The target is a fascin domain-containing protein from the fungus Wallemia, possibly just one domain of it.

Target sequence: MASAKIVLPNYHKLVLYTDEDKQITSEEGVLLPSSFGSYTTFEILNTHDGKFKLRTNELEAGYVSCNERGLYLGSSFVDADQFEVHLNTTNDTFTLLSTSRNVKSTGRPVYVSLNPPIKI

The binder is an antibody Fv, with its heavy chain (HC) and light chain (LC) each numbered sequentially. Residues without a chain label belong to the target.

Starting design: VH: QVQLVQSGAEVKKPGASVKVSCKASGYTFAEYPINWVRQAPGQGLEWMGEIVSEDVPPYYDEKFQGRVTMTRDTSISTAYMELSRLRSDDTAVYYCARNNDPYGRTFAYWGQGTTVTVSS VL: DIQMTQSPSFLSASVGDRVTITCRASQSISSFLAWYQQKPEKAPKRLIYKASTLQSGVPSRFSGSGSGTEFTLTISSLQPEDFATYYCQQYRQKPLTFGQGTKLEIK

Modelled complex:
Amino acid sequence: MASAKIVLPNYHKLVLYTDEDKQITSEEGVLLPSSFGSYTTFEILNTHDGKFKLRTNELEAGYVSCNERGLYLGSSFVDADQFEVHLNTTNDTFTLLSTSRNVKSTGRPVYVSLNPPIKI
Amino acid sequence: QVQLVQSGAEVKKPGASVKVSCKASGYTFAEYPINWVRQAPGQGLEWMGEIVSEDVPPYYDEKFQGRVTMTRDTSISTAYMELSRLRSDDTAVYYCARNNDPYGRTFAYWGQGTTVTVSS
Amino acid sequence: DIQMTQSPSFLSASVGDRVTITCRASQSISSFLAWYQQKPEKAPKRLIYKASTLQSGVPSRFSGSGSGTEFTLTISSLQPEDFATYYCQQYRQKPLTFGQGTKLEIK
């Protein structure tokens, strides 16, 4: 229904979830849903026009991209996908949307949790 | 072979500005962030900030916020750090540095350093 | 900010000695720690990252251990070329911070 594009502060930390509330974590360069309590945090690298790239904030570092098999970590900032965050005003959730030409659905939506929360 | 070659030593008066350059070769410059680290005489290392790309605003350590400007020019594979309103405790060797991975936060490659002396 | 405290600040040892330098973080940094060696008038050289992973090309007499808040760098048999200042660095979060350094002199 209604959604609103949200611009987050540069370098703000995110945790990503599936629509089944499983956190997305890194394992050998692949981003997968995981058990509760296992965290990979991501930081926002704003590029322009309210779009951004994501970099992991941990030792298993990389830039987030999306393909037909799902989300993955690549080594190239230049080739990494761009994303937007949208507020779903129906259920007050924040959804990550890929805006790059490499955008393919992972089969289920990914949403973000703002941790720590951003003051608006 | 990855190389970071910095501009030469500078002598400045308090209140002036200095702009240090860091020319990269041996790799795809656009794919790797550049970090700046300084070292006052006889002192330890102090991280100043990171610049990921021309388009992503740099991240500055709070200590330097408002006085430091980091830029990069991909067309000539060169990063810059400018520090304004210099004071005597800004006397230091200034390094540019890069990780071996484009997303890591430790520094495998360093420039040779640029000595900046601030004296009346 | 995460404060990194090294000990000792100064160390004198003989060739062949086993040397241990410690680094303590003000809060847990998991294993997000690197060790650097810096010789006079030179840029730092990374020795170890991930607390214990030896950088390619670094002699095997160097090793690192620890996690959480306490970390060590060990040189198992000190060589004359190991005269340098050693720094730890946390990279758990920004700002990236370094220990104050440990100056190692060879007798």
């Amino acid at each position: 229904m209604a959604s609103a594009k949200i611009v987050l502060p540069n370098y703000h930390k995110l945790v990503l979830y599936t629509d089944e509330d499983k956190q997305i974590t890194s394992e050998e360069g692949v981003l997968l849903p995981s058990s509760f309590g296992s965290y990979t945090t991501f930081e926002i690298l704003n590029t322009h026009d309210g779009k951004f790239k994501l970099r992991t904030n941990e030792l298993e570092a990389g830039y987030v991209s999306c393909n037909e098999r799902g989300l993955y970590l690549g080594s190239s900032f230049v080739d990494a996908d761009q994303f937007e965050v949208h507020l779903n005003t129906t259920n007050d959730t924040f959804t990550l949307l890929s805006t790059s030409r490499n955008v393919k659905s992972t089969g289920r939506p990914v949403y973000v949790s703002l941790n720590p929360p951003i003051k608006i | 072979q990855v190389q970071l070659v910095q501009s030469g030593a500078e002598v400045k008066k308090p209140g002036a500005s200095v702009k240090v350059s860091c020319k990269a070769s041996g790799y795809t410059f656009a794919e790797y962030p550049i970090n700046w680290v300084r070292q006052a005489p006889g002192q330890g290392l102090e991280w100043m900030g990171e610049i990921v790309s021309e388009d992503v605003p740099p991240y500055y350590d709070e200590k330097f916020q408002g006085r430091v400007t980091m830029t990069r020019d991909t067309s000539i594979s060169t990063a810059y750090m400018e520090l304004s309103r210099l004071r005597s405790d800004d006397t230091a060797v200034y390094y540019c540095a890069r990780n071996n991975d484009p997303y890591g936060r430790t520094f495998a490659y360093w420039g040779q350093g640029t000595t900046v002396t601030v004296s009346s | 900010d995460i404060q990194m405290t090294q000990s000792p600040s100064f160390l004198s040892a003989s060739v062949g000695d086993r040397v241990t330098i410690t680094c303590r973080a003000s809060q847990s940094i998991s294993s997000f720690l690197a060790w650097y060696q810096q010789k006079p008038e030179k840029a730092p050289k990374r020795l170890i990252y991930k607390a214990s992973t030896l950088q390619s090309g670094v002699p095997s007499r160097f090793s690192g251990s620890g996690s959480g808040t306490e970390f060590t760098l060990t040189i198992s048999s000190l060589q004359p070329e190991d005269f340098a200042t050693y720094y730890c660095q946390q990279y758990r979060q920004k700002p990236l911070t370094f220990g104050q350094g440990t100056k190692l002199e060879i007798k």

The site spans several strands, their neighbouring loops and a short helix. It offers nonpolar surface at Tyr11, Leu45 and Phe77, and charges at Lys13, Glu43, Arg55 and Glu58. Every structure and outcome here is a computed prediction, untested by experiment.

## Design 1: HC Val52

The starting design is the first incumbent, the best so far. This variant puts isoleucine in place of HC Val52, which rests against Leu45 and Phe77.

It ranks about the same, so valine stays. Isoleucine keeps both contacts and reaches Arg55, while the HC Tyr59 backbone loses its hydrogen bond to Tyr11. The gain and loss may cancel.

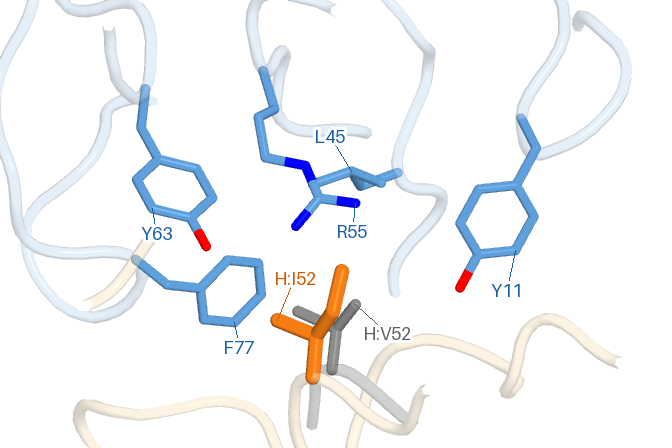
Isoleucine (orange) in place of HC Val52 (gray), with target residues including Leu45, Arg55 and Phe77 in blue. Dashes in these pictures mark polar contacts in a single prediction; only those that persist from model to model count as bonds in the text.

## Design 2: HC Val52 and Val56

Tryptophan goes in place of HC Val52, and asparagine in place of HC Val56. Both valines lie against Leu45 and Phe77.

The modelled interface deteriorates, and no reliable binding pose emerges. Tryptophan may be too bulky, or asparagine too polar, for this hydrophobic patch.

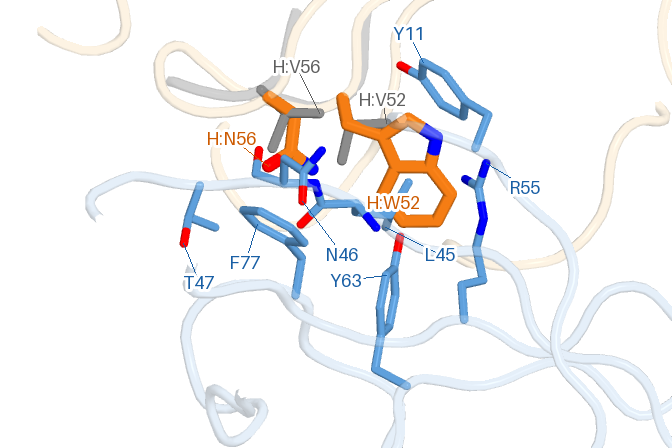
Tryptophan in place of HC Val52 and asparagine in place of HC Val56, overlaid on the incumbent's pose near Leu45 and Phe77.

## Design 3: HC Ser53 and Pro58

This design has alanine in place of HC Ser53, which contacts Phe77, and leucine in place of HC Pro58, which only grazes Tyr11.

It ranks worse and cannot be placed on the target with confidence. Losing the serine hydroxyl or the rigid proline might alter the shape of CDR-H2, their shared loop.

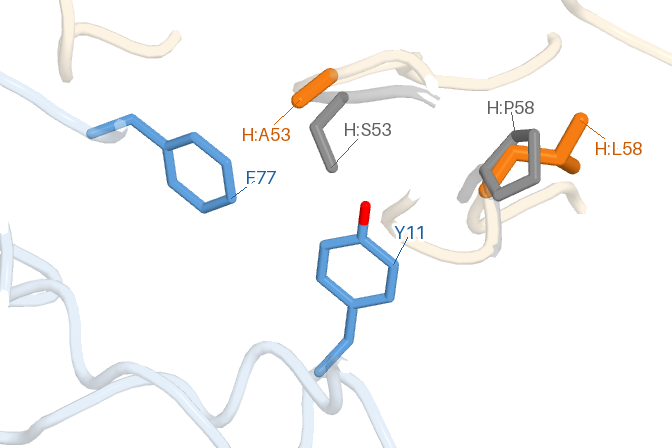
Alanine in place of HC Ser53 and leucine in place of HC Pro58, with Tyr11 and Phe77.

## Design 4: HC Val56 and Arg105

Threonine in place of HC Val56, beside Leu45 and Phe77, accompanies lysine in place of HC Arg105. The arginine forms a salt bridge with Glu43 and hydrogen-bonds to Asn57 while lying against it, close to the similarly charged Arg55.

The pair is predicted to destabilize the complex, leaving its geometry uncertain. Threonine brings a hydroxyl to a nonpolar contact, and lysine lacks arginine's broad hydrogen-bonding head. Either could be responsible.

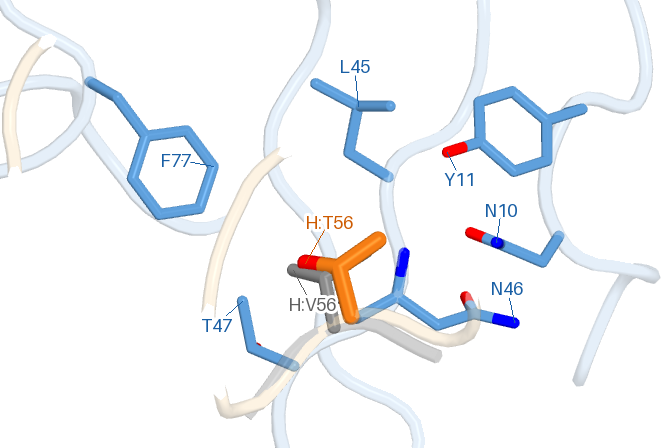
Threonine in place of HC Val56, near Leu45, Thr47 and Phe77.

## Design 5: HC Pro58

The only substitution is tryptophan in place of HC Pro58, at the edge of Tyr11.

The design ranks worse, with no dependable pose. Since proline makes so little contact, it may serve to shape the loop, or there may be no room for a larger residue.

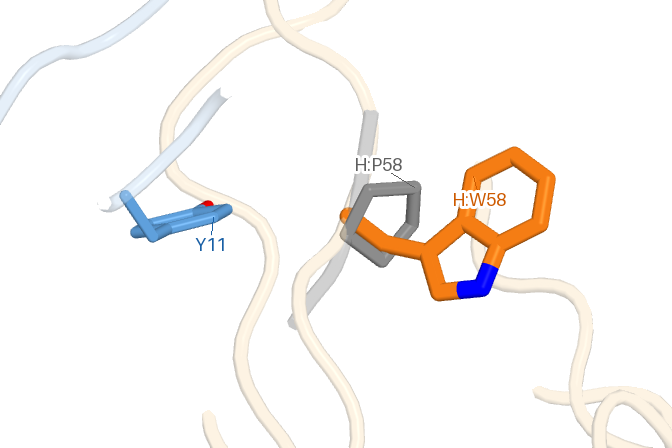
Tryptophan in place of HC Pro58, beside Tyr11.

## Design 6: HC Glu31 and Pro33

In CDR-H1, isoleucine goes in place of HC Glu31, which brushes Ser76, Phe77 and Val78. Glutamate goes in place of HC Pro33, which just reaches Arg55 and Tyr63.

Together they are expected to reduce affinity. The antibody's placement is uncertain, and the faint original contacts do not explain the result.

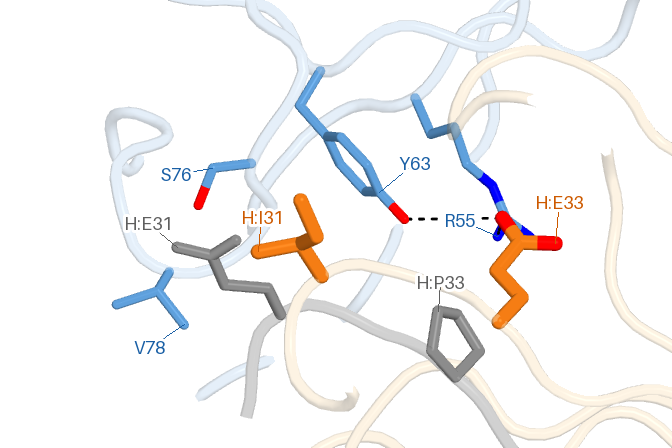
Isoleucine in place of HC Glu31 and glutamate in place of HC Pro33, with Arg55, Tyr63, Ser76 and Val78.

## Design 7: LC Phe32

Here leucine stands in place of LC Phe32, whose ring leans on Glu58 and Leu59.

The ranking is essentially unchanged, and the incumbent keeps phenylalanine. Leucine retains only the Leu59 contact, suggesting that an aromatic ring is not essential here.

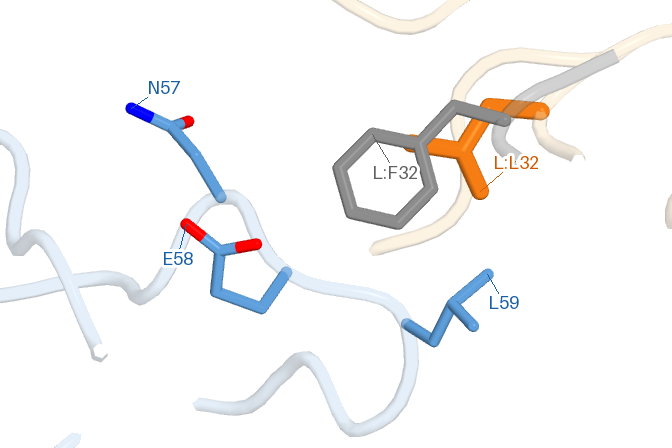
Leucine in place of LC Phe32, near Asn57, Glu58 and Leu59.

## Design 8: HC Val56 and Pro102

Leucine in place of HC Val56, on Leu45 and Phe77, is paired with glutamine in place of HC Pro102. The proline touches Ser75, and its backbone hydrogen-bonds to Tyr63.

The modelled interface deteriorates, giving no trustworthy view of new contacts. Leucine might crowd the patch, or removing proline might loosen CDR-H3.

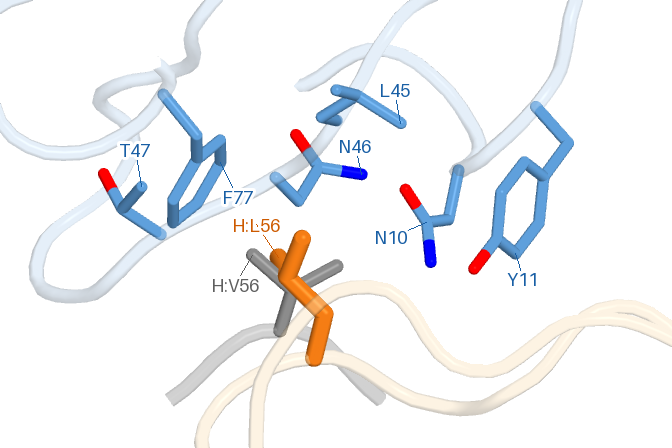
Leucine in place of HC Val56, with Leu45, Thr47 and Phe77.

## Design 9: HC Tyr103 and LC Lys94

Histidine goes in place of HC Tyr103, which lies across Arg55, Ala61, Gly62 and Ser75. Leucine goes in place of LC Lys94, which forms a salt bridge with Glu43 but sits near positive Arg55.

This design ranks better and becomes the incumbent. Histidine trades the Arg55 contact for Tyr63, and leucine settles against Tyr11. LC Phe32 now meets Asn57, and LC Arg92 pairs with Glu58, although hydrogen bonds from HC Tyr59 to Tyr11 and from HC Arg105 to the Asn57 backbone disappear. Less repulsion and more hydrophobic contact may outweigh the lost Glu43 salt bridge, but neither substitution can take the credit alone.

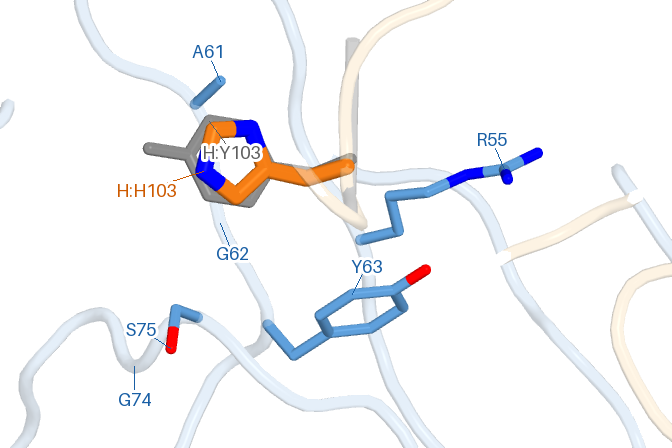
Histidine in place of HC Tyr103, among Arg55, Ala61, Gly62, Tyr63 and Ser75.

## Design 10: HC His103 and Arg105

Tyrosine returns in place of HC His103, which contacts Ala61, Gly62, Tyr63 and Ser75. Another tyrosine goes in place of HC Arg105, the partner of Glu43 near Arg55.

Affinity is expected to fall, and no convincing pose is found. Because the starting design accommodates HC Tyr103, leaving Glu43 without its arginine is the likelier cause, though that change is not tested alone.

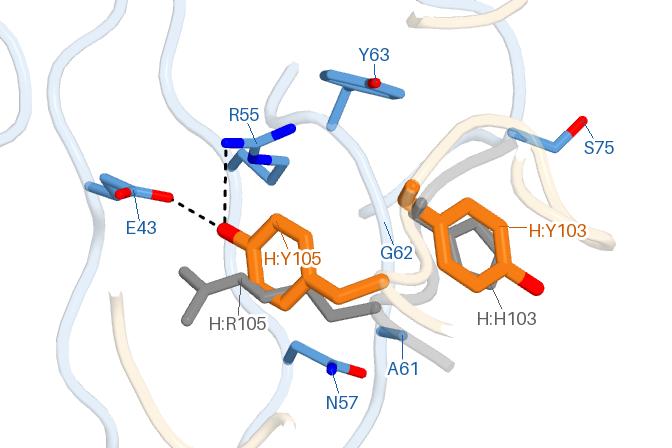
Tyrosines in place of HC His103 and HC Arg105, with Glu43, Arg55, Asn57 and Tyr63.

## Design 11: HC Tyr59

This variant has tryptophan in place of HC Tyr59, which sits against Tyr11.

It ranks worse, and how it would dock is unclear. The larger ring may not fit, or the tyrosine hydroxyl may matter.

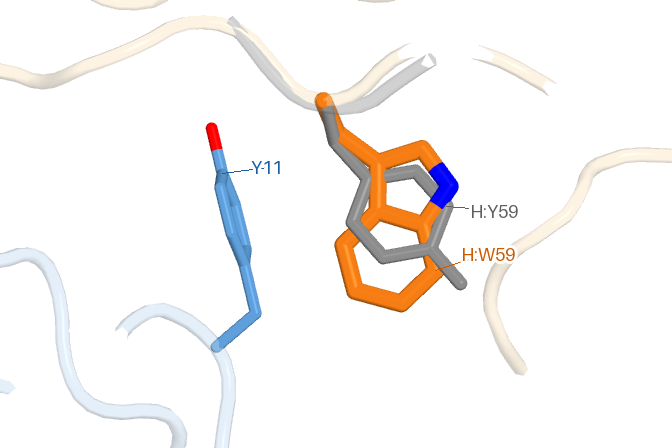
Tryptophan in place of HC Tyr59, next to Tyr11.

## Design 12: LC Gln93

Aspartate goes in place of LC Gln93, which makes only glancing contact with Lys13.

The substitution is predicted to stabilize the complex and is carried forward. Aspartate forms a salt bridge with Lys13, and this pairing of opposite charges probably explains the gain. Elsewhere, HC Glu31 picks up hydrogen bonds to Ser76 and the Phe77 backbone, while LC Arg92 loses its salt bridge with Glu58.

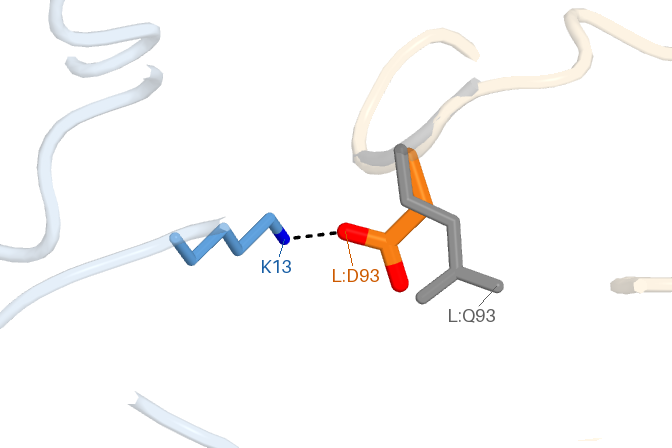
Aspartate in place of LC Gln93, beside Lys13.

## Design 13: HC Pro57 and LC Arg92

Aspartate in place of HC Pro57 comes with lysine in place of LC Arg92. The old residues hydrogen-bond through their backbones to the target's Asn10 and Asn57, respectively.

The modelled interface improves, and both substitutions join the incumbent. HC Asp57 hydrogen-bonds to His48 through its side chain and to Tyr11 through its backbone, while the backbones of HC Asp55 and His48 also pair. LC Lys92 hardly reaches Asn57 and Glu58, and HC Glu31 loses its hydrogen bonds to Ser76, Phe77 and Val78. The new hold on His48 is a plausible reason, though the two substitutions' effects cannot be separated.

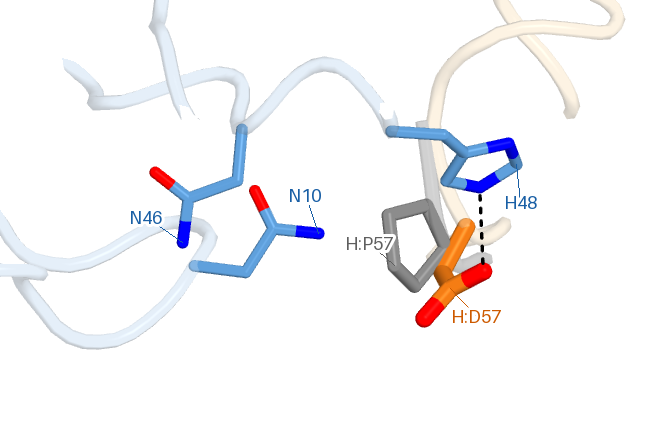
Aspartate in place of HC Pro57, with Asn10, Asn46 and His48.

## Design 14: HC Ser53

Leucine goes in place of HC Ser53, which rests on Phe77.

The design ranks far worse, so serine stays. Leucine still meets Phe77, and HC Glu50 gains contact with Tyr11. However, the HC Asp57 backbone switches from Tyr11 to Asn10, and HC Asp55 loses its bond to His48. The extra bulk probably shifts CDR-H2 out of position.

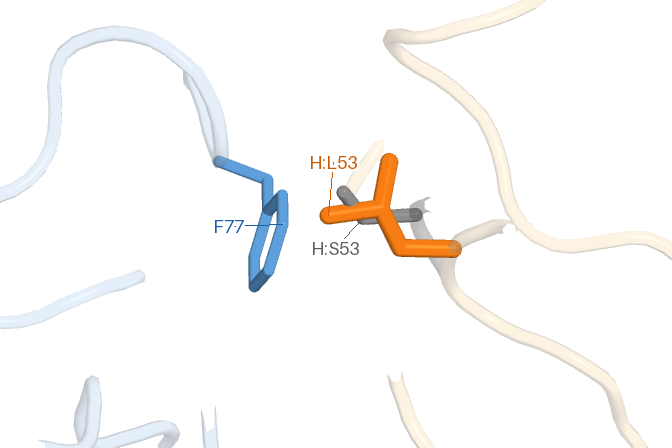
Leucine in place of HC Ser53, beside Phe77.

## What this target wants

Design 13 is the best overall and ranks far better than the start. It carries HC Asp57, HC His103, LC Lys92, LC Asp93 and LC Leu94.

Final design: VH: QVQLVQSGAEVKKPGASVKVSCKASGYTFAEYPINWVRQAPGQGLEWMGEIVSEDVDPYYDEKFQGRVTMTRDTSISTAYMELSRLRSDDTAVYYCARNNDPHGRTFAYWGQGTTVTVSS VL: DIQMTQSPSFLSASVGDRVTITCRASQSISSFLAWYQQKPEKAPKRLIYKASTLQSGVPSRFSGSGSGTEFTLTISSLQPEDFATYYCQQYKDLPLTFGQGTKLEIK

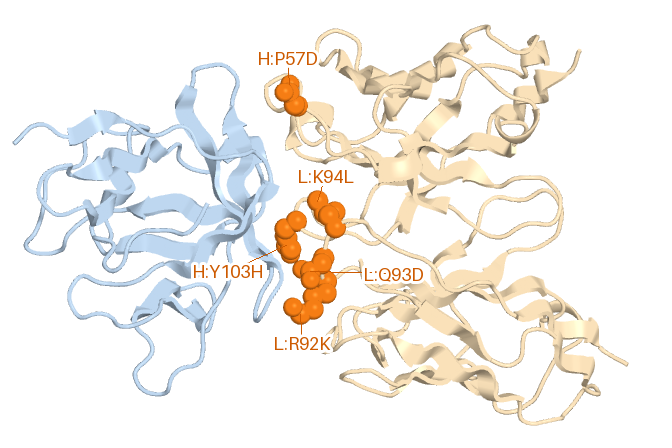
The final complex, with the target pale blue, the binder pale orange and the substituted side chains as orange spheres.

The predictions favor compact side chains around Leu45 and Phe77: valine or isoleucine at HC 52, serine at HC 53 and valine at HC 56. HC Tyr59 and nonpolar LC Leu94 cover Tyr11, while the ring of HC His103 lies by Tyr63 and Ser75. Polar partners complete the interface, with HC Glu50 opposite Arg55, HC Arg105 opposite Glu43, LC Asp93 opposite Lys13 and HC Asp57 hydrogen-bonded to His48.

The clearest thing to avoid in these models is added bulk at HC 53, 58 or 59. Paired substitutions also argue, less firmly, against tryptophan at HC 52 and against replacing HC Val56, HC Arg105 or the prolines at HC 33 and 102.